# Edits to a minibinder against a DsbA family protein

The target is a DsbA family protein from Actinomycetes.

Target sequence: MHDAGDVEIEVLVVPDCPNRHLAAERLRQALGKAGLHTTGFTTRVIADQADAKRTGFTGSPTILIDGHDPFAEPGAAPALSCRLYRTPDGPAGAPGLDQLRQVLRAAADTGTGL

Starting binder: GPDEIARVKRQVRAALEAGDPARLKAKGAELARLLGNPAIHGYFERNPPSKDPTDNPWYQEVVEWLISQ

Predicted complex (target, then binder):
Amino acid sequence: MHDAGDVEIEVLVVPDCPNRHLAAERLRQALGKAGLHTTGFTTRVIADQADAKRTGFTGSPTILIDGHDPFAEPGAAPALSCRLYRTPDGPAGAPGLDQLRQVLRAAADTGTGL
Amino acid sequence: GPDEIARVKRQVRAALEAGDPARLKAKGAELARLLGNPAIHGYFERNPPSKDPTDNPWYQEVVEWLISQ
Repeated sequence: MHDAGDVEIEVLVVPDCPNRHLAAERLRQALGKAGLHTTGFTTRVIADQADAKRTGFTGSPTILIDGHDPFAEPGAAPALSCRLYRTPDGPAGAPGLDQLRQVLRAAADTGTGL
Repeated sequence: GPDEIARVKRQVRAALEAGDPARLKAKGAELARLLGNPAIHGYFERNPPSKDPTDNPWYQEVVEWLISQ
């Protein structure tokens, strides 16, 4: 079911995150490739450690899909820090395009009753 | 230029082999800047001396990847 569910997407960043635009661009491309052409996202700035603890923010950028970080590392502590993602093309400031497409498709499928 | 990148790659390698984490972070950040990699540069800058990066196998993997570029 291609357009059955709403997927809520939020990108969490520290102030002046150097990877904000990379993350946004890859997310837009991945949404298109996942068939979610009308799905958007919001961006939220995490500015202090208390906010990081409240949100479970483990580094910038974090991408929450329906409130869940699909790339969460076990044991990662909340921190106002930069985050690197392991991708097939090496360490990067955002998840890879196919990595994002897969998690977006899974979330969209779950929203249709999976 | 290419000569400067090659020199800094050798310095990063030397810092890694010497087990000198402060120098490894400084030279790794310099190499990331020279290679135009703002994500990795930001990682070094925002994950700085309050943590020992040489206790982190992922950090060593990032350093080796940088040298290979």

All structures and binding effects described here are computed estimates, which only experiments could confirm.

## Step 1: A39F/W65N

With A39F/W65N in place, the target is predicted to be engaged worse than by the starting design, which remains the incumbent, the best design so far. Binder A39, in helix 3, only grazes target N19, L84, A92 and G93, while binder W65, in helix 4, rests on target G90 and P91. The variant cannot be placed reliably on the target. Crowding by phenylalanine and loss of the tryptophan ring are both plausible causes.

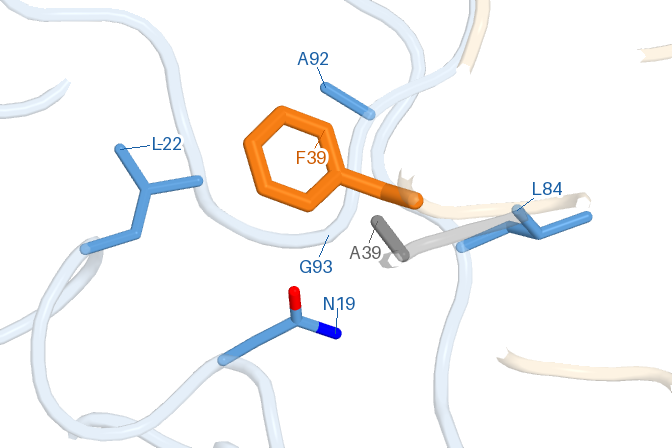
A39F near target N19, L22, L84, A92 and G93, with the old side chain in gray, the new one in orange and target residues in blue. These views use one predicted model apiece and draw its polar contacts as dashes; some don't hold up in repeat predictions, and the text doesn't count them.

## Step 2: G42N/Y59V

Variant G42N/Y59V gives a large gain in predicted affinity and becomes the incumbent. Binder G42 hardly reaches target C82, whereas asparagine packs against target P18, and binder N47 picks up target S81. Binder position 59 has no lasting target contact before or after. Filling the space beside the proline is an appealing explanation, but an indirect contribution from Y59V cannot be excluded.

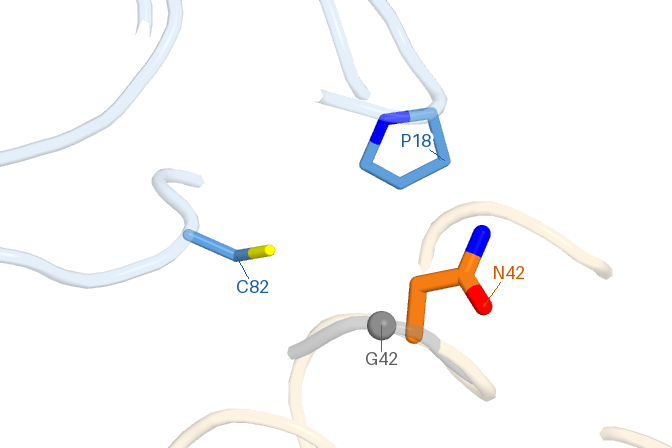
G42N beside target P18 and C82.

## Step 3: A39M/N42I

With A39M/N42I, predicted affinity falls sharply, and the incumbent stays. In the incumbent, binder A39 sits against target A92 and binder N42 against target P18. The variant has no dependable bound model, so its contacts are unknown. Methionine may be too long for its site, or branched, nonpolar isoleucine may be a poor substitute for the amide.

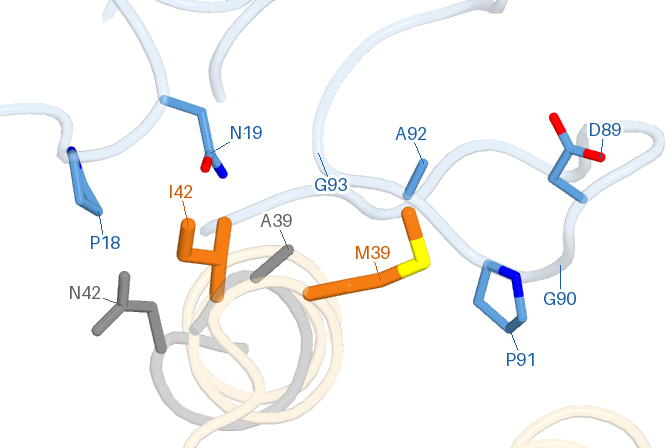
A39M/N42I laid onto the earlier design's pose, near target P18, N19 and D89 through G93.

## Step 4: W58Y

With W58Y in place, the target is predicted to be held less well than by the incumbent, so W58 is kept. This binder tryptophan spans target L84, Y85, R86 and P91. Tyrosine retains L84 and R86 and adds a hydrogen bond to the L84 backbone, but gives up Y85 and P91. Binder N47 also loses target S81. The new bond apparently cannot repay the coverage of the larger ring.

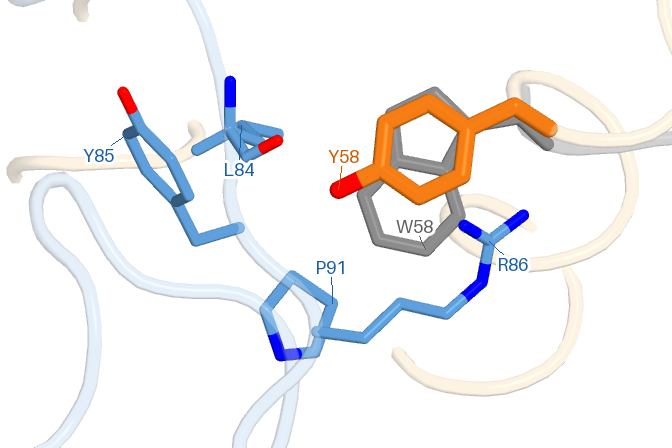
W58Y against target L84, Y85, R86 and P91.

## Step 5: D55S

Variant D55S brings a predicted affinity gain and is carried forward. Neither residue at this binder loop position touches the target steadily, so contacts do not explain the result. Removing a negative charge might alter the loop's shape or its longer-range electrostatics.

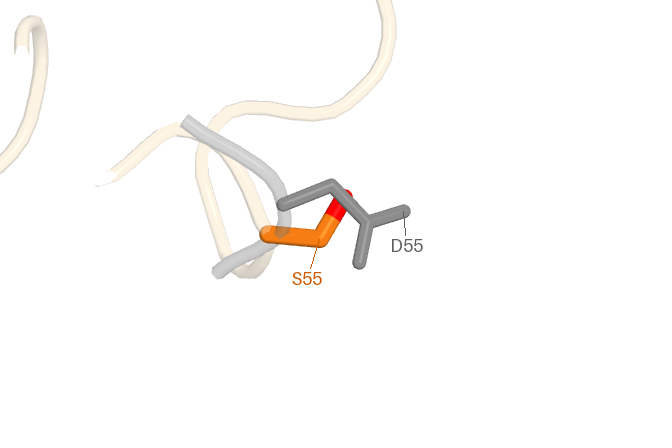
D55S, with no target residue close enough to be drawn.

## Step 6: R46Q/V62I

After R46Q/V62I, affinity is expected to decrease, and neither edit is kept. Binder R46, in helix 3, hydrogen-bonds to the backbone of target D16 and lies against target P18 and C82. Glutamine keeps only C82. Binder I62 meets target L84 and P91 just as valine does. Elsewhere, binder N47 trades target C82 for a hydrogen bond to S81, and binder A39 leaves target A92. The lost arginine contacts look like the main cost, though the edits are not separated.

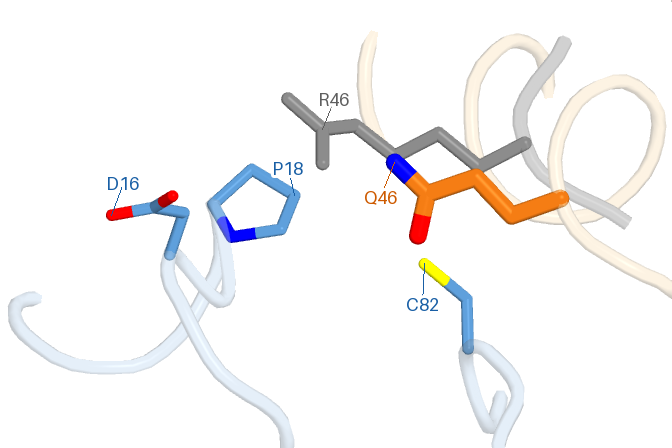
R46Q near target D16, P18 and C82.

## Step 7: W58L/W65R

With W58L/W65R in place, modelled binding is far worse than for the incumbent, which stands. Together, the two binder tryptophans cover target L84, Y85, R86, G90 and P91. Without them, no reliable bound arrangement emerges. A smaller leucine and a flexible, charged arginine probably cannot reproduce those broad, flat surfaces.

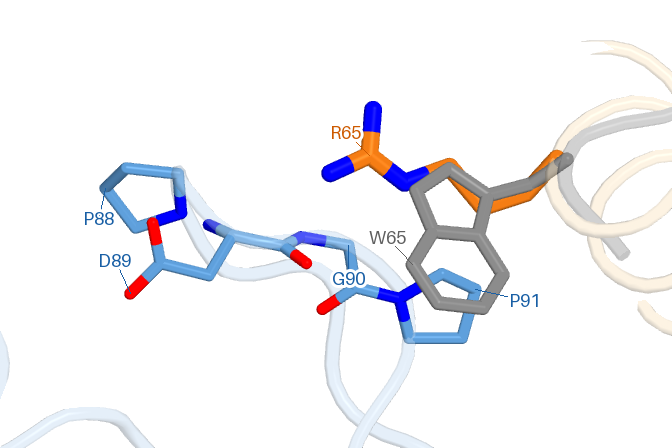
W65R beside target P88, D89, G90 and P91.

## Step 8: R10E/S50G

Variant R10E/S50G shows a loss of predicted affinity and is dropped. Binder positions 10, in helix 1, and 50, in a loop, make no persistent target contact in either design, leaving no direct explanation. The charge reversal or the added flexibility of glycine could act on the binder's own fold.

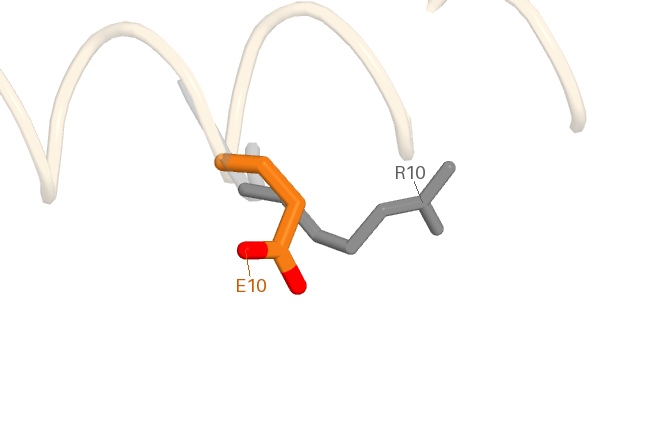
R10E, with no target residue near enough to show.

## Step 9: N42H/E61D

With N42H/E61D, affinity is expected to drop steeply, so the incumbent holds. Binder H42 still touches target P18, and binder D61, in helix 4, preserves the salt bridge to target R86. The unchanged partners do not account for the loss. Geometry might, since histidine is bulkier than asparagine and aspartate has a shorter reach than glutamate.

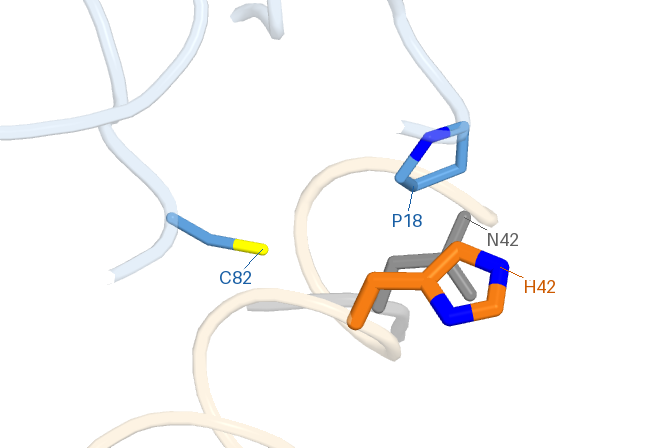
N42H next to target P18 and C82.

## Step 10: R46V/W58F

With R46V/W58F in place, the target is predicted to be engaged far worse, and the pair is discarded. Binder V46 touches target S81 and C82 but lacks arginine's hold on D16 and P18. Binder F58 keeps target L84 and R86 while losing Y85 and P91, as tyrosine does in step 4. Binder N47 also stops packing against target C82. Both smaller side chains plausibly contribute.

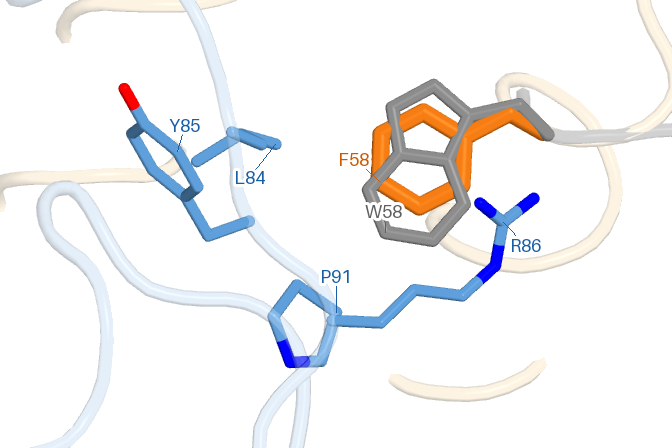
W58F against target L84, Y85, R86 and P91.

## Step 11: K51Q/D52L

Variant K51Q/D52L yields a gain in predicted affinity and takes over as the incumbent. Neither original binder loop residue contacts the target steadily. Q51 now brushes target A79 and S81, while L52 finds no steady partner. Binder A39, I40 and R46 even lose their packing against target A92, L84 and C82, respectively. Contacts therefore explain little, although removing charges from this loop may matter.

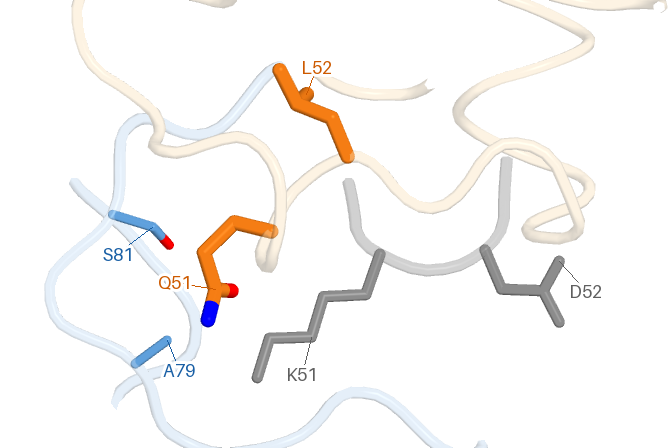
K51Q/D52L near target A79 and S81, with the old binder laid onto the new pose.

## Step 12: W65Y

After W65Y, predicted affinity stays about the same, and the incumbent keeps W65. Tyrosine preserves the packing against target G90 and P91 and adds a hydrogen bond to the backbone of target D89. Binder A39 regains target A92. Aromatic faces sit well on proline and on the exposed backbone of glycine, which may be why either ring serves.

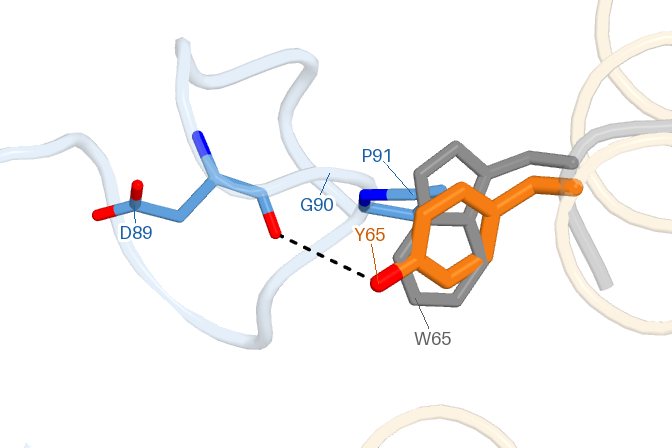
W65Y beside target D89, G90 and P91.

## Step 13: N47W

With N47W in place, computed binding is far weaker than for the incumbent, so N47 stays. This binder loop residue nestles against target C82 and hydrogen-bonds to its backbone. Tryptophan makes no stable target contact, and renewed packing between binder R46 and target C82 does not compensate. This single edit suggests that a compact, polar side chain fits where a large ring cannot.

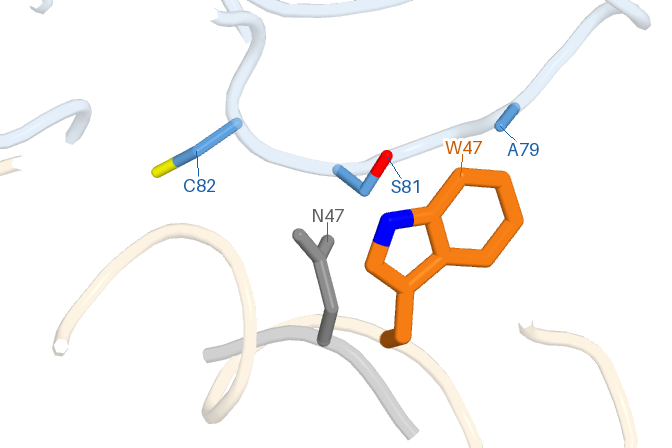
N47W near target A79, S81 and C82.

## Step 14: N42Y/Y43L

Variant N42Y/Y43L produces a large predicted affinity loss and is set aside. Locally, little seems amiss in helix 3: binder Y42 keeps target P18 and adds C82, and binder L43 touches target C82 and L84 as tyrosine does. However, binder R46 loses target D16 and P18, and binder N47 no longer packs against target C82. The edits may do their harm by displacing neighbors.

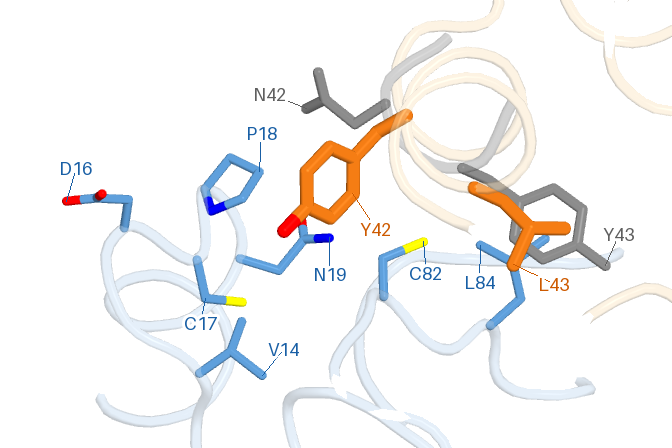
N42Y/Y43L among target residues including D16, P18, C82 and L84.

## Step 15: Y43R/V62I

With Y43R/V62I, affinity is predicted to decrease, leaving the incumbent unchanged. Binder R43 keeps target L84 but replaces packing against target C82 with a hydrogen bond to its backbone, while binder R46 gains contact with that cysteine. Binder I62 retains target L84 and P91. An aromatic ring may suit this nonpolar patch better than a charged chain, though isoleucine's extra bulk could also cost something.

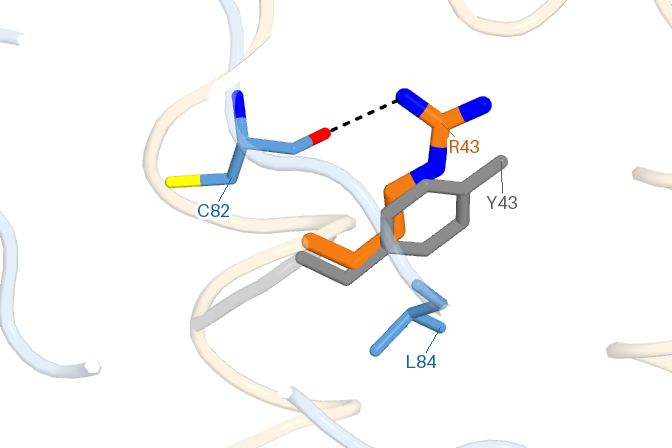
Y43R beside target C82 and L84.

## Step 16: N47E/V62T

With N47E/V62T in place, the target is predicted to be bound far less well, and neither edit survives. Binder E47 keeps the packing and backbone hydrogen bond at target C82 and adds S81, and binder R46 also reaches that cysteine. Binder T62, however, only skims target L84 and P91. Threonine resembles valine in shape, but its hydroxyl may suit these nonpolar partners poorly. The new charge on glutamate could be unfavorable too.

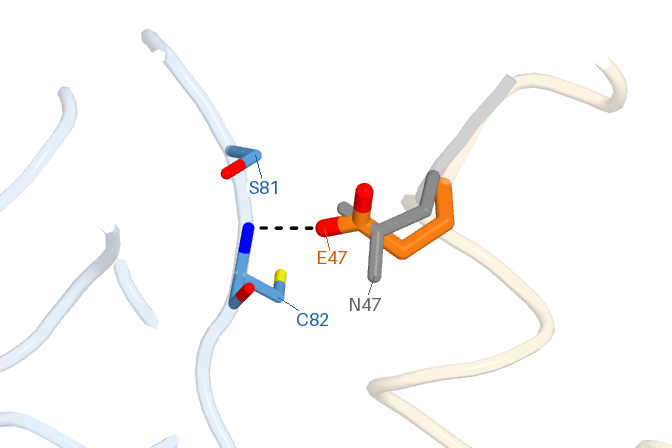
N47E next to target S81 and C82.

## Step 17: Y43R/R46E

Variant Y43R/R46E gives a steep loss in predicted affinity and is not retained. Binder R43 touches target L84 but loses C82. Binder E46 moves from target D16 and P18 to C82. Binder I40 gains target L84, while binder N47 loses its packing against target C82. Charged glutamate cannot donate arginine's hydrogen bond and may also be repelled by target D16.

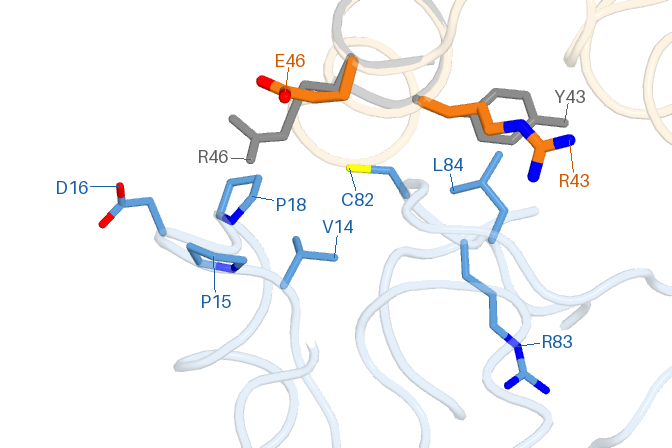
Y43R/R46E among target residues including D16, P18, C82, R83 and L84.

## Step 18: R46M/Q51R

After R46M/Q51R, affinity is expected to decline, so the incumbent remains. Binder M46 lies against target P18 and C82 but has no hydrogen bond to D16. Binder R51 touches target A79 and hydrogen-bonds to target S81 and the backbones of target T58 and A77. Binder I40 gains target L84, and binder N47 exchanges packing at target C82 for a hydrogen bond to S81. These additions may not offset what is lost, since polar groups must shed water to pair up.

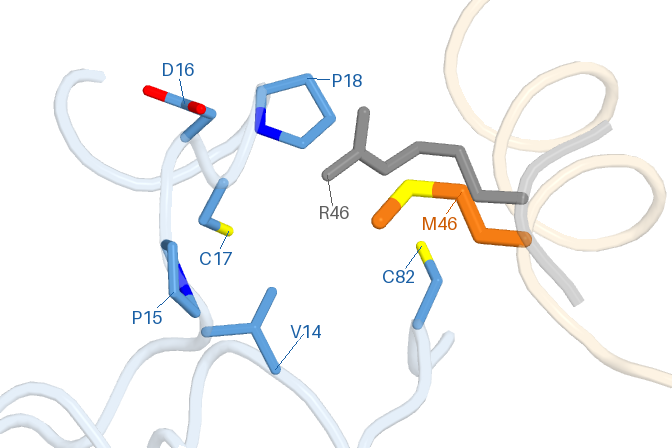
R46M near target V14 through P18 and C82.

## Step 19: I40Y/R46F

With I40Y/R46F in place, predicted binding is far worse than for the incumbent, which is kept. Binder Y40, in helix 3, adds target L84 to isoleucine's contact with P91, and binder W65 gains target D89. Binder F46 touches target C82 but abandons D16 and P18. Extra packing again seems a poor exchange for the arginine, although Y40 may share the blame.

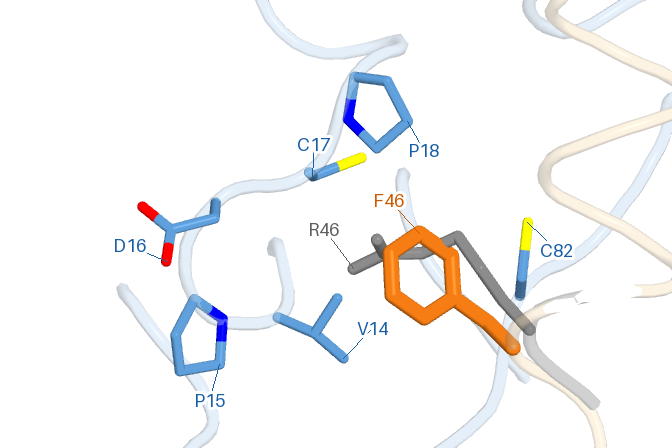
R46F near target V14 through P18 and C82.

## The best design: G42N/K51Q/D52L/D55S/Y59V

The best design overall carries the edits from steps 2, 5 and 11. It is predicted to bind far better than the start, and its interface is modelled with confidence.

Final binder: GPDEIARVKRQVRAALEAGDPARLKAKGAELARLLGNPAIHNYFERNPPSQLPTSNPWVQEVVEWLISQ

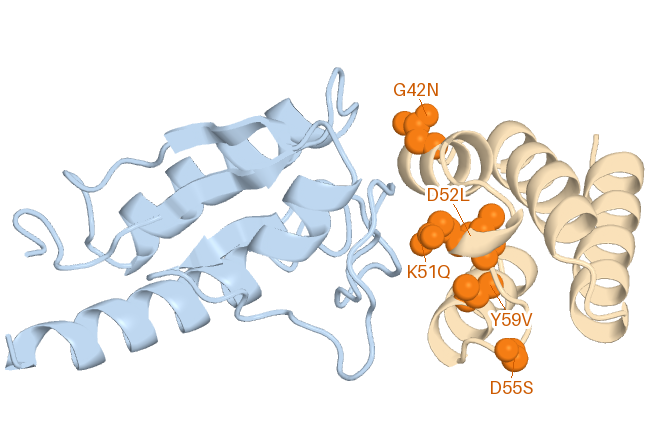
The final complex, with the target in pale blue, the binder in pale orange and side chains that differ from the start as orange spheres.

## What this target wants from a binder

The predictions favor broad aromatic and nonpolar cover over the target loop from L84 to P91. Binder position 58 does best with tryptophan, whereas position 65 accepts tryptophan or tyrosine. Binder I40, Y43 and V62 complete this packing, and binder E61 supplies a salt bridge to target R86.

Around target D16, P18 and C82, the predictions favor well-fitted polar side chains: binder N42 against the proline, R46 bonding to the aspartate's backbone and N47 to the cysteine's. Every replacement of binder R46 loses its bond to target D16 and ranks lower, although each comes with a second edit. Uncharged residues at binder loop positions 51, 52 and 55 are also favored, for reasons the contacts leave open.

The predictions argue most directly against a smaller ring at binder position 58 and a bulky one at 47. Paired edits also caution against larger residues at binder positions 39 and 42, nonaromatic ones at 43 and 65, and a polar one at 62. Preserving the existing packing and backbone hydrogen bonds is generally favored over adding contacts at their expense.